Designing a minibinder for a red algal Costars domain

A tryptophan on a loop is the most distinctive residue of this site on a Costars domain-containing protein from Rhodophyta. It shares the surface with a methionine, two phenylalanines, and several polar and charged side chains.

The target sequence is: MNVEKEVREVVGFIKELGKPNAKGQYVLTFGDYFNCDDVQNTLENPFATLRAAKKRGVIDFEGEMLWQGQHNHVELILLNENY

The starting binder, a helical protein of 94 residues, is: SYAAYEYAMYSIQYALYDSENLSEETLDVLRDVFDRTNAAVDYLANGVPSDKRITLAELERRLETLLARIRADGAEERHIRALETALERVRAAQ

In silico complex, binder last:
């Protein structure tokens, strides 16, 4: 699996599905990310890709490990639109 | 090493999602391997000591067993595929 390609795909998902916040950064909740069929069908492991994107400074979110249901409200904030 | 542990941890997490068709025995094994893999990740990332930590060699064997179990229980292909990648990475890290 090409992690760089998958991180770029996450950028695309957040821009497509998310909305700009007051700072103009695209934001998508984890719940909306994880429940998106295209996300599930495109990424080999949607959890691992978020971790990879955060480590690269491409996205930010509160916490480290996000669980479906419990963390659906957590915001995924796009930091680098041009990754 | 660290990257292999981390991917395995997230792949087990993914396998626990939408897992109603898995037997309780299989779920117990998933949870146990998750906890021990997380302990190894916490140690490598944050220096948190634990005697629960799993070695890469044992993780390889446990992933092989998990794959056999979830296939028998009829797990979704997305979960099988993520764990297969995890196994490949654990093998490559040794």
């Amino acid at each position: 699996m090409n992690v760089e390609k998958e991180v770029r795909e996450v950028v695309g998902f957040i821009k497509e599905l998310g909305k700009p916040n007051a700072k103009g950064q695209y934001v998508l909740t984890f719940g909306d990310y994880f429940n998106c069929d295209d996300v599930q069908n495109t990424l080999e492991n949607p959890f691992a890709t978020l971790r990879a994107a955060k480590k690269r400074g491409v996205i930010d979110f509160e916490g480290e490990m996000l669980w479906q249901g419990q963390h659906n409200h957590v915001e995924l904030i796009l930091l680098n639109e041009n990754y | 090493s660290y990257a292999a542990y981390e991917y395995a941890m997230y792949s087990i997490q993914y396998a626990l999602y939408d897992s109603e068709n898995l037997s309780e025995e299989t779920l117990d094994v998933l949870r146990d391997v998750f906890d021990r893999t997380n302990a190894a990740v916490d140690y490598l990332a944050n220096g948190v000591p634990s005697d629960k930590r799993i070695t890469l060699a044992e993780l390889e064997r446990r992933l092989e067993t998990l794959l056999a179990r979830i296939r028998a229980d009829g797990a979704e292909e997305r979960h099988i595929r993520a764990l297969e990648t995890a196994l490949e990475r654990v093998r490559a890290a040794q």

Nothing here is measured: every structure and every effect on binding is a computed prediction.

The binder lays helix 1 across the site, from the target's R51 and K55 at one end to its W67 and Q68 at the other. Helix 2 also meets the loop carrying W67, while helix 4 lies by the target's Q40 and E44. Each round makes one or more swaps in the binder and compares the variant with the reference, the best design so far.

1. In what direction, if any, would R89E move predicted binding? Upward, and this variant becomes the reference. Position 89, on binder helix 4, only grazes the target's M1, whether it holds arginine or glutamate. Elsewhere, binder Y14 stops resting against target Q40 but keeps its hydrogen bond to it. The swap reverses a charge at the rim of the interface, and the contacts do not explain the gain.

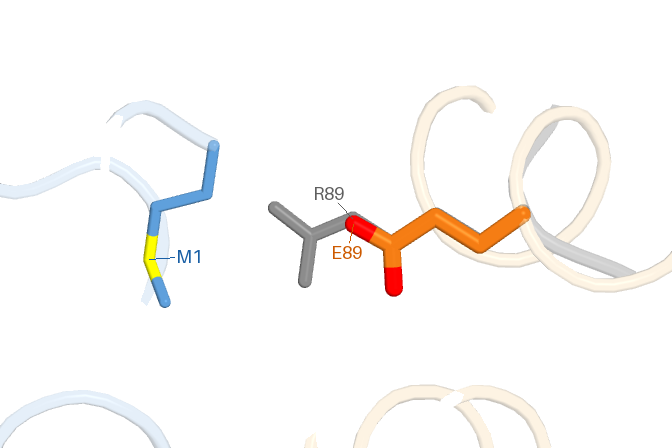
R89E beside target M1, with the old side chain gray, the new one orange and target residues blue, as in all the close-ups. Throughout, dashed lines are the polar contacts of just the one model drawn; the text counts only contacts that most of the models share.

2. For the L16V variant, which way does modelled binding change? It deteriorates sharply. On binder helix 1, L16 lightly touches the target's W67, whereas the shorter valine makes no lasting target contact. Binder Y17 gains contacts with target F47 and W67 and a hydrogen bond to the Q68 backbone, without making up the loss. Leucine's reach may matter, as may its greater preference for a helix.

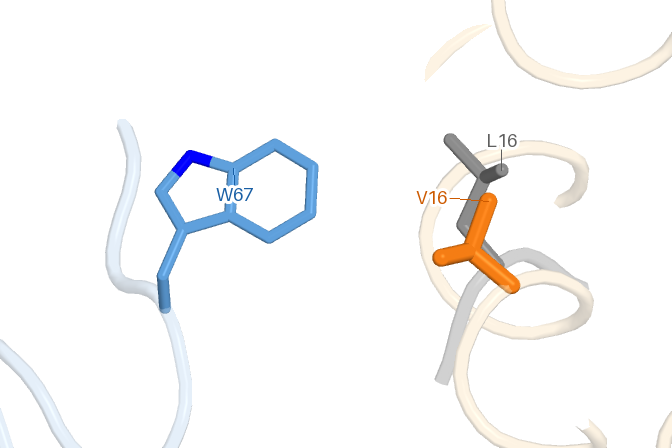
L16V and the target's W67.

3. Do the predictions make Y10K with Y14V a priority for testing? No, expected binding falls steeply. Both tyrosines sit on binder helix 1. Y10 lies against target F47, A48, R51 and M65 and makes a backbone hydrogen bond with N45. Y14 contacts target F34, N45, P46 and F47 and hydrogen-bonds to Q40. The variant has no reliable bound position. Removing two central rings plausibly strips away too much fitted surface, but neither swap can be blamed individually.

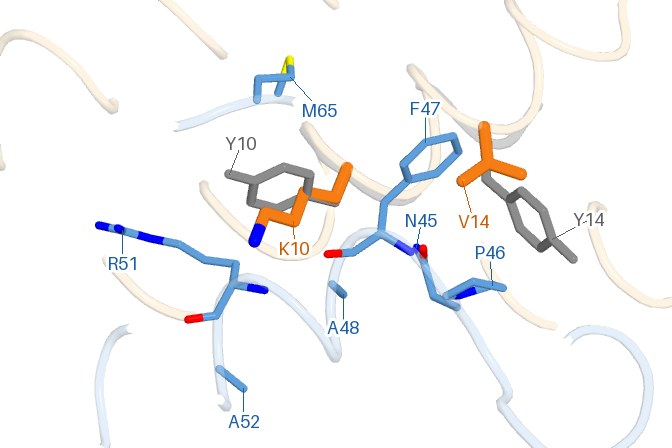
Y10K and Y14V, laid onto the earlier design's pose, with target N45, P46, F47, A48, R51, A52 and M65.

4. Is predicted binding preserved in the Q13E variant? No, it is greatly reduced. Q13, on binder helix 1, nestles among the target's F47, M65 and W67 and hydrogen-bonds to the backbone of L66. With glutamate, the binder cannot be placed with confidence. The two side chains are nearly the same shape, so the likely trouble is a negative charge in greasy surroundings, together with the loss of a hydrogen-bond donor.

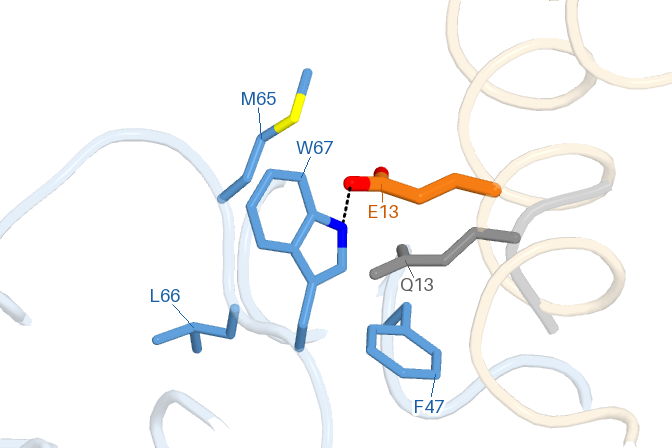
Q13E among target F47, M65, L66 and W67.

5. Is Y17F predicted to improve on the reference? No, it is a step backward. Tyrosine and phenylalanine at this helix 1 position both lean on the target's F34 and Q68, so the contacts leave the drop unexplained. Only the hydroxyl is removed, which hints that a polar group on the ring is useful here.

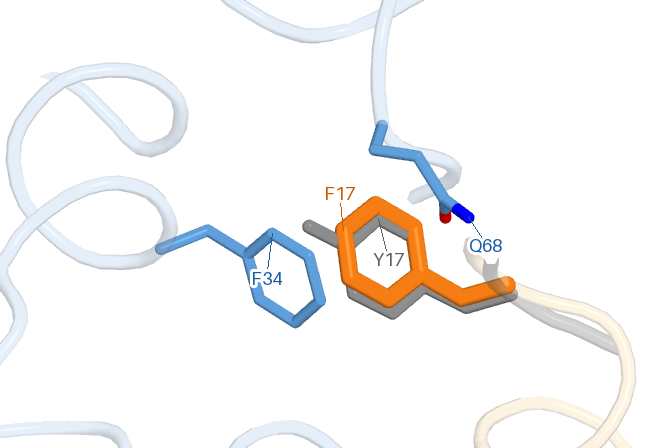
Y17F next to target F34 and Q68.

6. Where, if anywhere, would Y7D with Q13W move computed binding? Far downward. On binder helix 1, Y7 covers the target's M1, N45 and A48, and Q13 occupies the space by F47, M65 and W67, bonded to the L66 backbone. No dependable complex emerges for the variant. Aspartate gives up a broad ring and tryptophan may crowd its neighbours; either or both could be responsible.

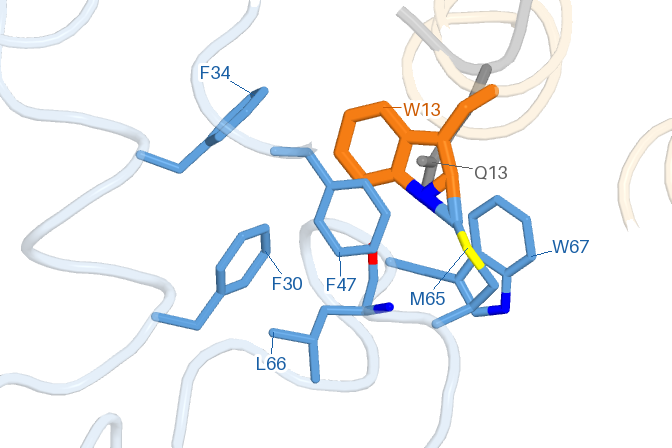
Q13W with target F30, F34, F47, M65, L66 and W67.

7. For the Y14F variant, what is the direction of any predicted change? Strongly downward. The ring on binder helix 1 still meets target F34, P46 and F47, but the hydrogen bond to Q40 and the contact with N45 disappear. Binder Y10 also loses its backbone hydrogen bond with N45, while binder R78 settles against Q40. The tyrosine hydroxyl seems to anchor the ring and help hold its neighbours in place.

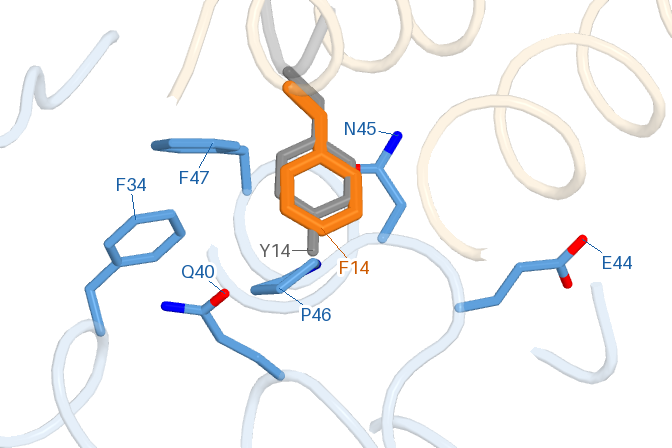
Y14F with target F34, Q40, E44, N45, P46 and F47.

8. Should T85S be prioritized when choosing binders to make? There is no particular reason to, as predicted binding is about the same, and the reference stays. On binder helix 4, serine keeps threonine's hydrogen bond to target E44 but no longer presses against it. Binder Y7 and S11 also lose their contacts with target N45. Neither those contacts nor threonine's methyl group appears to count for much.

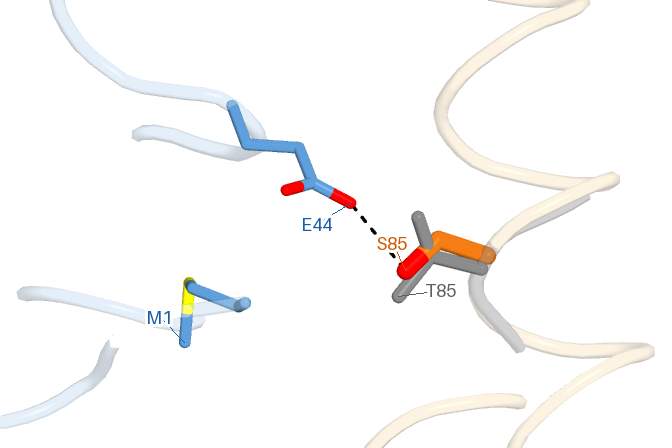
T85S near target M1 and E44.

9. Does modelled binding survive E6L? No, it drops a long way. E6, early in binder helix 1, rests on the target's R51 and forms salt bridges with both R51 and K55. Leucine merely brushes R51, and a new hydrogen bond from binder Y2 to that arginine does not compensate. This positive patch evidently favors a negative partner over a hydrophobic one.

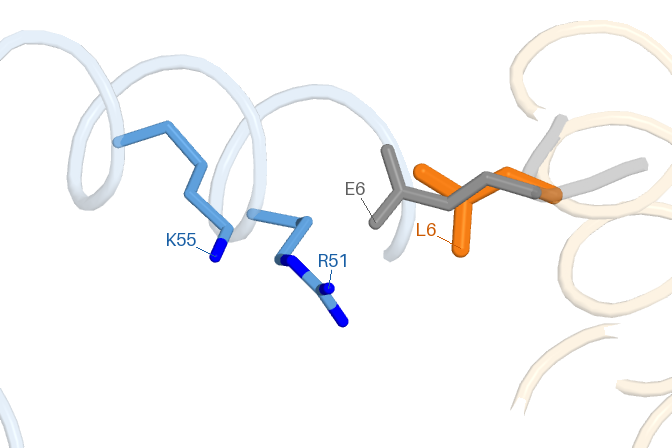
E6L facing target R51 and K55.

10. Is A82V with T85Y expected to beat the reference? Yes, it is an improvement, and both swaps are carried forward. On binder helix 4, A82 scarcely reaches target E44 and N45, whereas valine sits firmly against E44. Y85 also lies against E44, giving up threonine's hydrogen bond. Binder Y7 loses contact with target M1 and N45, and S11 loses its hydrogen bond to N45. Fuller coverage of E44 may outweigh these losses, though the credit belongs to the pair.

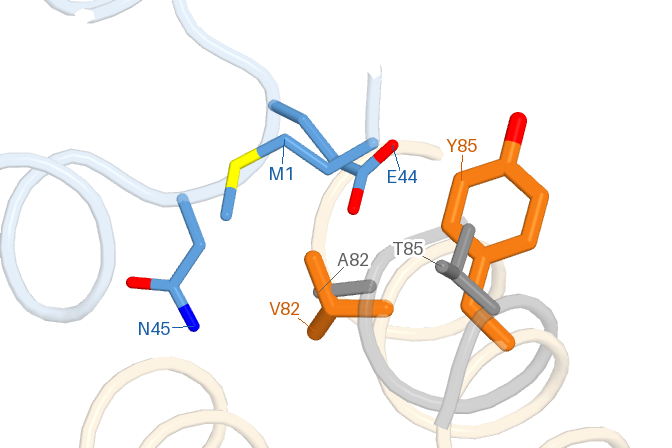
T85Y and A82V with target M1, E44 and N45.

11. Which way, if at all, would V82H shift predicted binding? Steeply downward. Valine on binder helix 4 fits against the target's E44, but with histidine the binder finds no convincing placement. Although histidine can hydrogen-bond to a carboxylate, its ring may simply be too large for this spot.

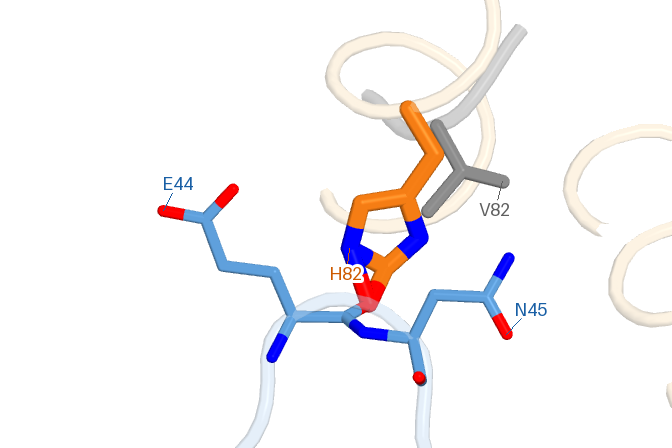
V82H beside target E44 and N45.

12. For the Y10N variant, how does computed binding change? It stays roughly level, so the reference keeps Y10. Asparagine on binder helix 1 retains target F47 and A48 but loses R51, M65 and the backbone hydrogen bond with N45. Binder Y14 also lets go of N45. Meanwhile binder Y7 regains target M1 and N45, and binder M9 reaches R51. Neighbours apparently cover for the missing ring, so a residue with many contacts can still be replaceable.

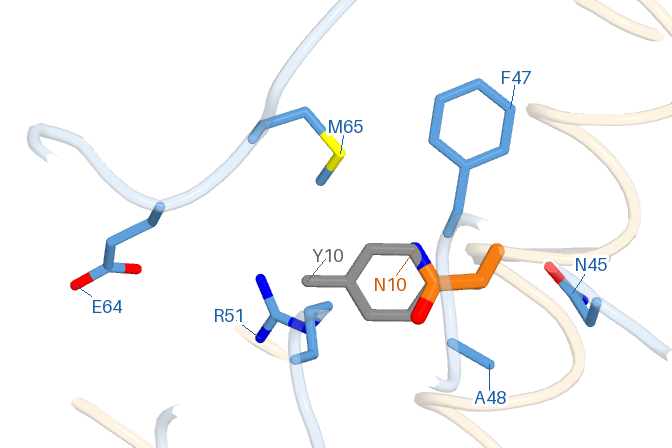
Y10N with target N45, F47, A48, R51, E64 and M65.

13. Does L16H deserve priority? No, predicted binding falls. In the reference, L16 on binder helix 1 lies against the target's W67, while histidine holds no consistent contact. Binder Y17 picks up target F47 and a hydrogen bond to the Q68 backbone, and binder V82 picks up N45. As with valine in round 2, gains elsewhere fail to offset the loss, suggesting that leucine's hydrophobic fit against the tryptophan matters.

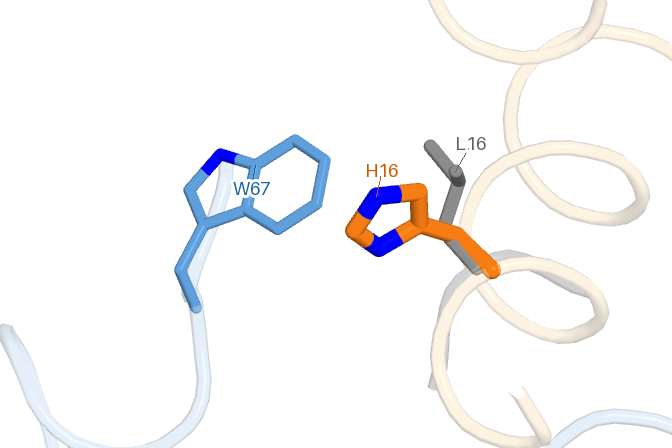
L16H and the target's W67.

14. Is expected binding preserved with Y17H? It is preserved and improved, making this the new reference. Histidine on binder helix 1 keeps tyrosine's contacts with target F34 and Q68, adds F47 and W67, and hydrogen-bonds to the Q68 backbone. Elsewhere, binder Y7 regains target M1, R78 hydrogen-bonds to N41, and V82 meets N45. A compact polar ring seems to suit this aromatic corner, supplying a bonding group that phenylalanine lacks in round 5.

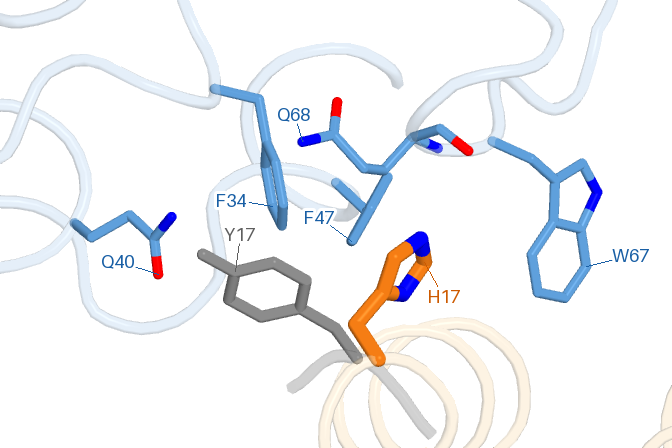
Y17H with target F34, Q40, F47, W67 and Q68.

15. Is E6K with F34Y predicted to be an advance on the reference? No, it is a large step backward. Binder E6 on helix 1 pairs with target R51 and K55, and the binder's own F34, on helix 2, rests against target M65 and W67. The variant yields no trustworthy complex. Lysine would face like charges, a plausible cause given round 9, but the added hydroxyl at position 34 is never tested alone.

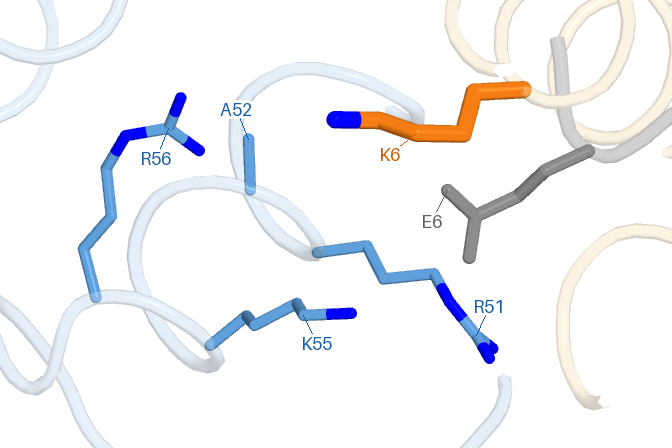
E6K with target R51, A52, K55 and R56.

16. In what direction would Q13K with Y85R move modelled binding? Downward. On binder helix 1, lysine keeps glutamine's contacts with target F47, M65 and W67 and its hydrogen bond to the L66 backbone. On helix 4, arginine replaces tyrosine's close contact with target E44 by a salt bridge. These contacts do not account for the decline. Partly burying lysine's charge or losing the tyrosine ring could each carry a cost.

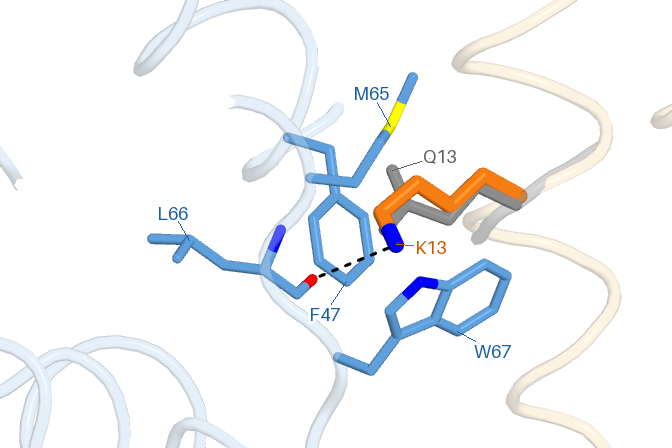
Q13K among target F47, M65, L66 and W67.

17. For the Y14D variant, which way does the binding prediction go? Far downward. Y14 on binder helix 1 spans target F34, N45, P46 and F47 and hydrogen-bonds to Q40; with aspartate, the binder's placement becomes uncertain. A short, charged side chain probably can neither cover that surface nor reach Q40. Taken with round 7, this suggests a need for both the ring and its hydroxyl.

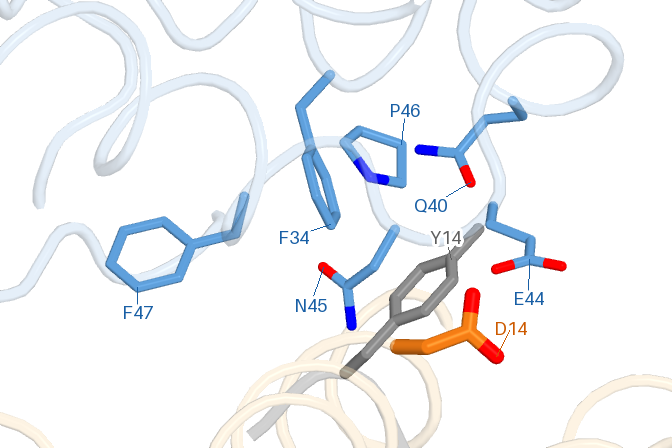
Y14D with target F34, Q40, E44, N45, P46 and F47.

18. Should V82M move up the list of binders to make? No, predicted binding falls heavily. Methionine on binder helix 4 touches target E44 and N45 just as valine does, and binder R78 gains a hydrogen bond to the Q40 backbone. However, binder Y7 loses target A48, L16 loses W67, and H17 loses its bond to the Q68 backbone. The longer side chain may lever helix 1 out of place, in keeping with the size limit suggested by histidine in round 11.

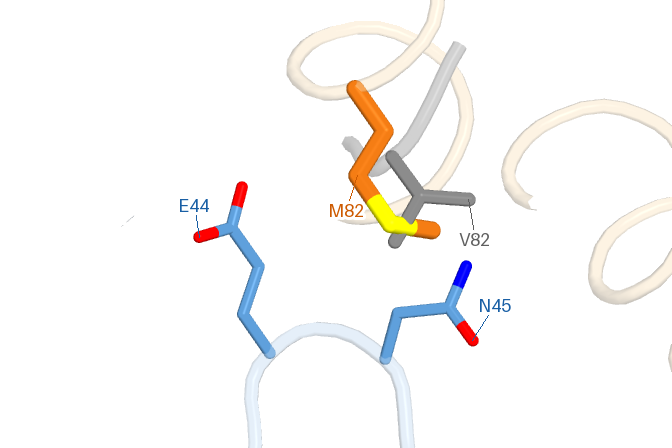
V82M beside target E44 and N45.

19. Is computed binding maintained with Q13V? No, it is reduced. Valine on binder helix 1 still contacts target F47, M65 and W67 but cannot hydrogen-bond to the L66 backbone. Since glutamate also fares poorly, and lysine keeps the bond in a variant that still declines, the best fit here appears to be an uncharged hydrogen-bond donor.

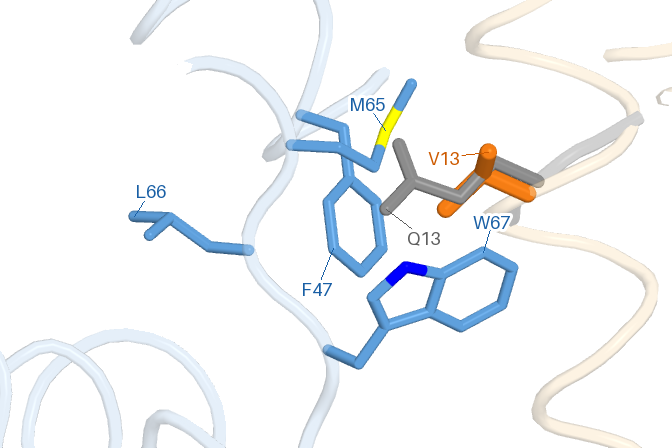
Q13V among target F47, M65, L66 and W67.

The best design overall is the reference from round 14, carrying Y17H, A82V, T85Y and R89E. It is predicted to bind far better than the starting design, with a confidently modelled interface.

Its sequence is: SYAAYEYAMYSIQYALHDSENLSEETLDVLRDVFDRTNAAVDYLANGVPSDKRITLAELERRLETLLARIRADGAEERHIRVLEYALEEVRAAQ

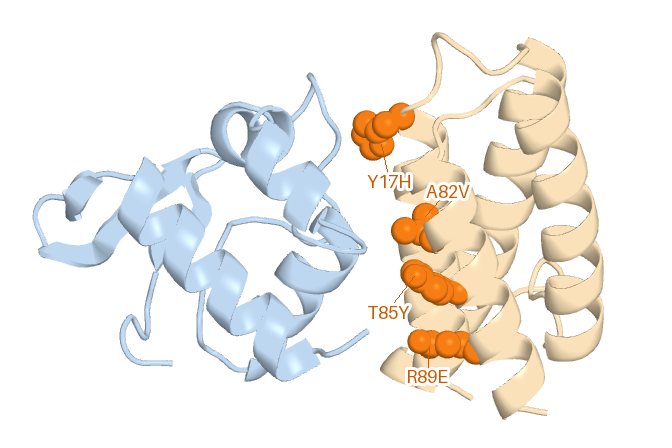
The whole final complex, with the target pale blue, the binder pale orange and the side chains that differ from the start as orange spheres.

The predictions favor a binder whose helix 1 covers the target's hydrophobic patch while placing hydrogen bonds at its edges. They favor tyrosine at binder position 14, with its ring on target F34, P46 and F47 and its hydroxyl at Q40. Position 13 does best with glutamine, bonded to the target's L66 backbone, and position 16 with leucine, against W67. At 17, histidine outperforms tyrosine, which outperforms phenylalanine. Position 6 calls for an acidic side chain opposite target R51 and K55, whereas position 10 tolerates asparagine as well as tyrosine.

On helix 4, the predictions favor valine at 82 together with tyrosine at 85, both against target E44, and glutamate at 89 for reasons the contacts do not reveal. They argue against larger side chains at 82, a negative charge at 13, removing the ring or hydroxyl at 14, and giving up either the salt bridges at 6 or the tryptophan contact at 16.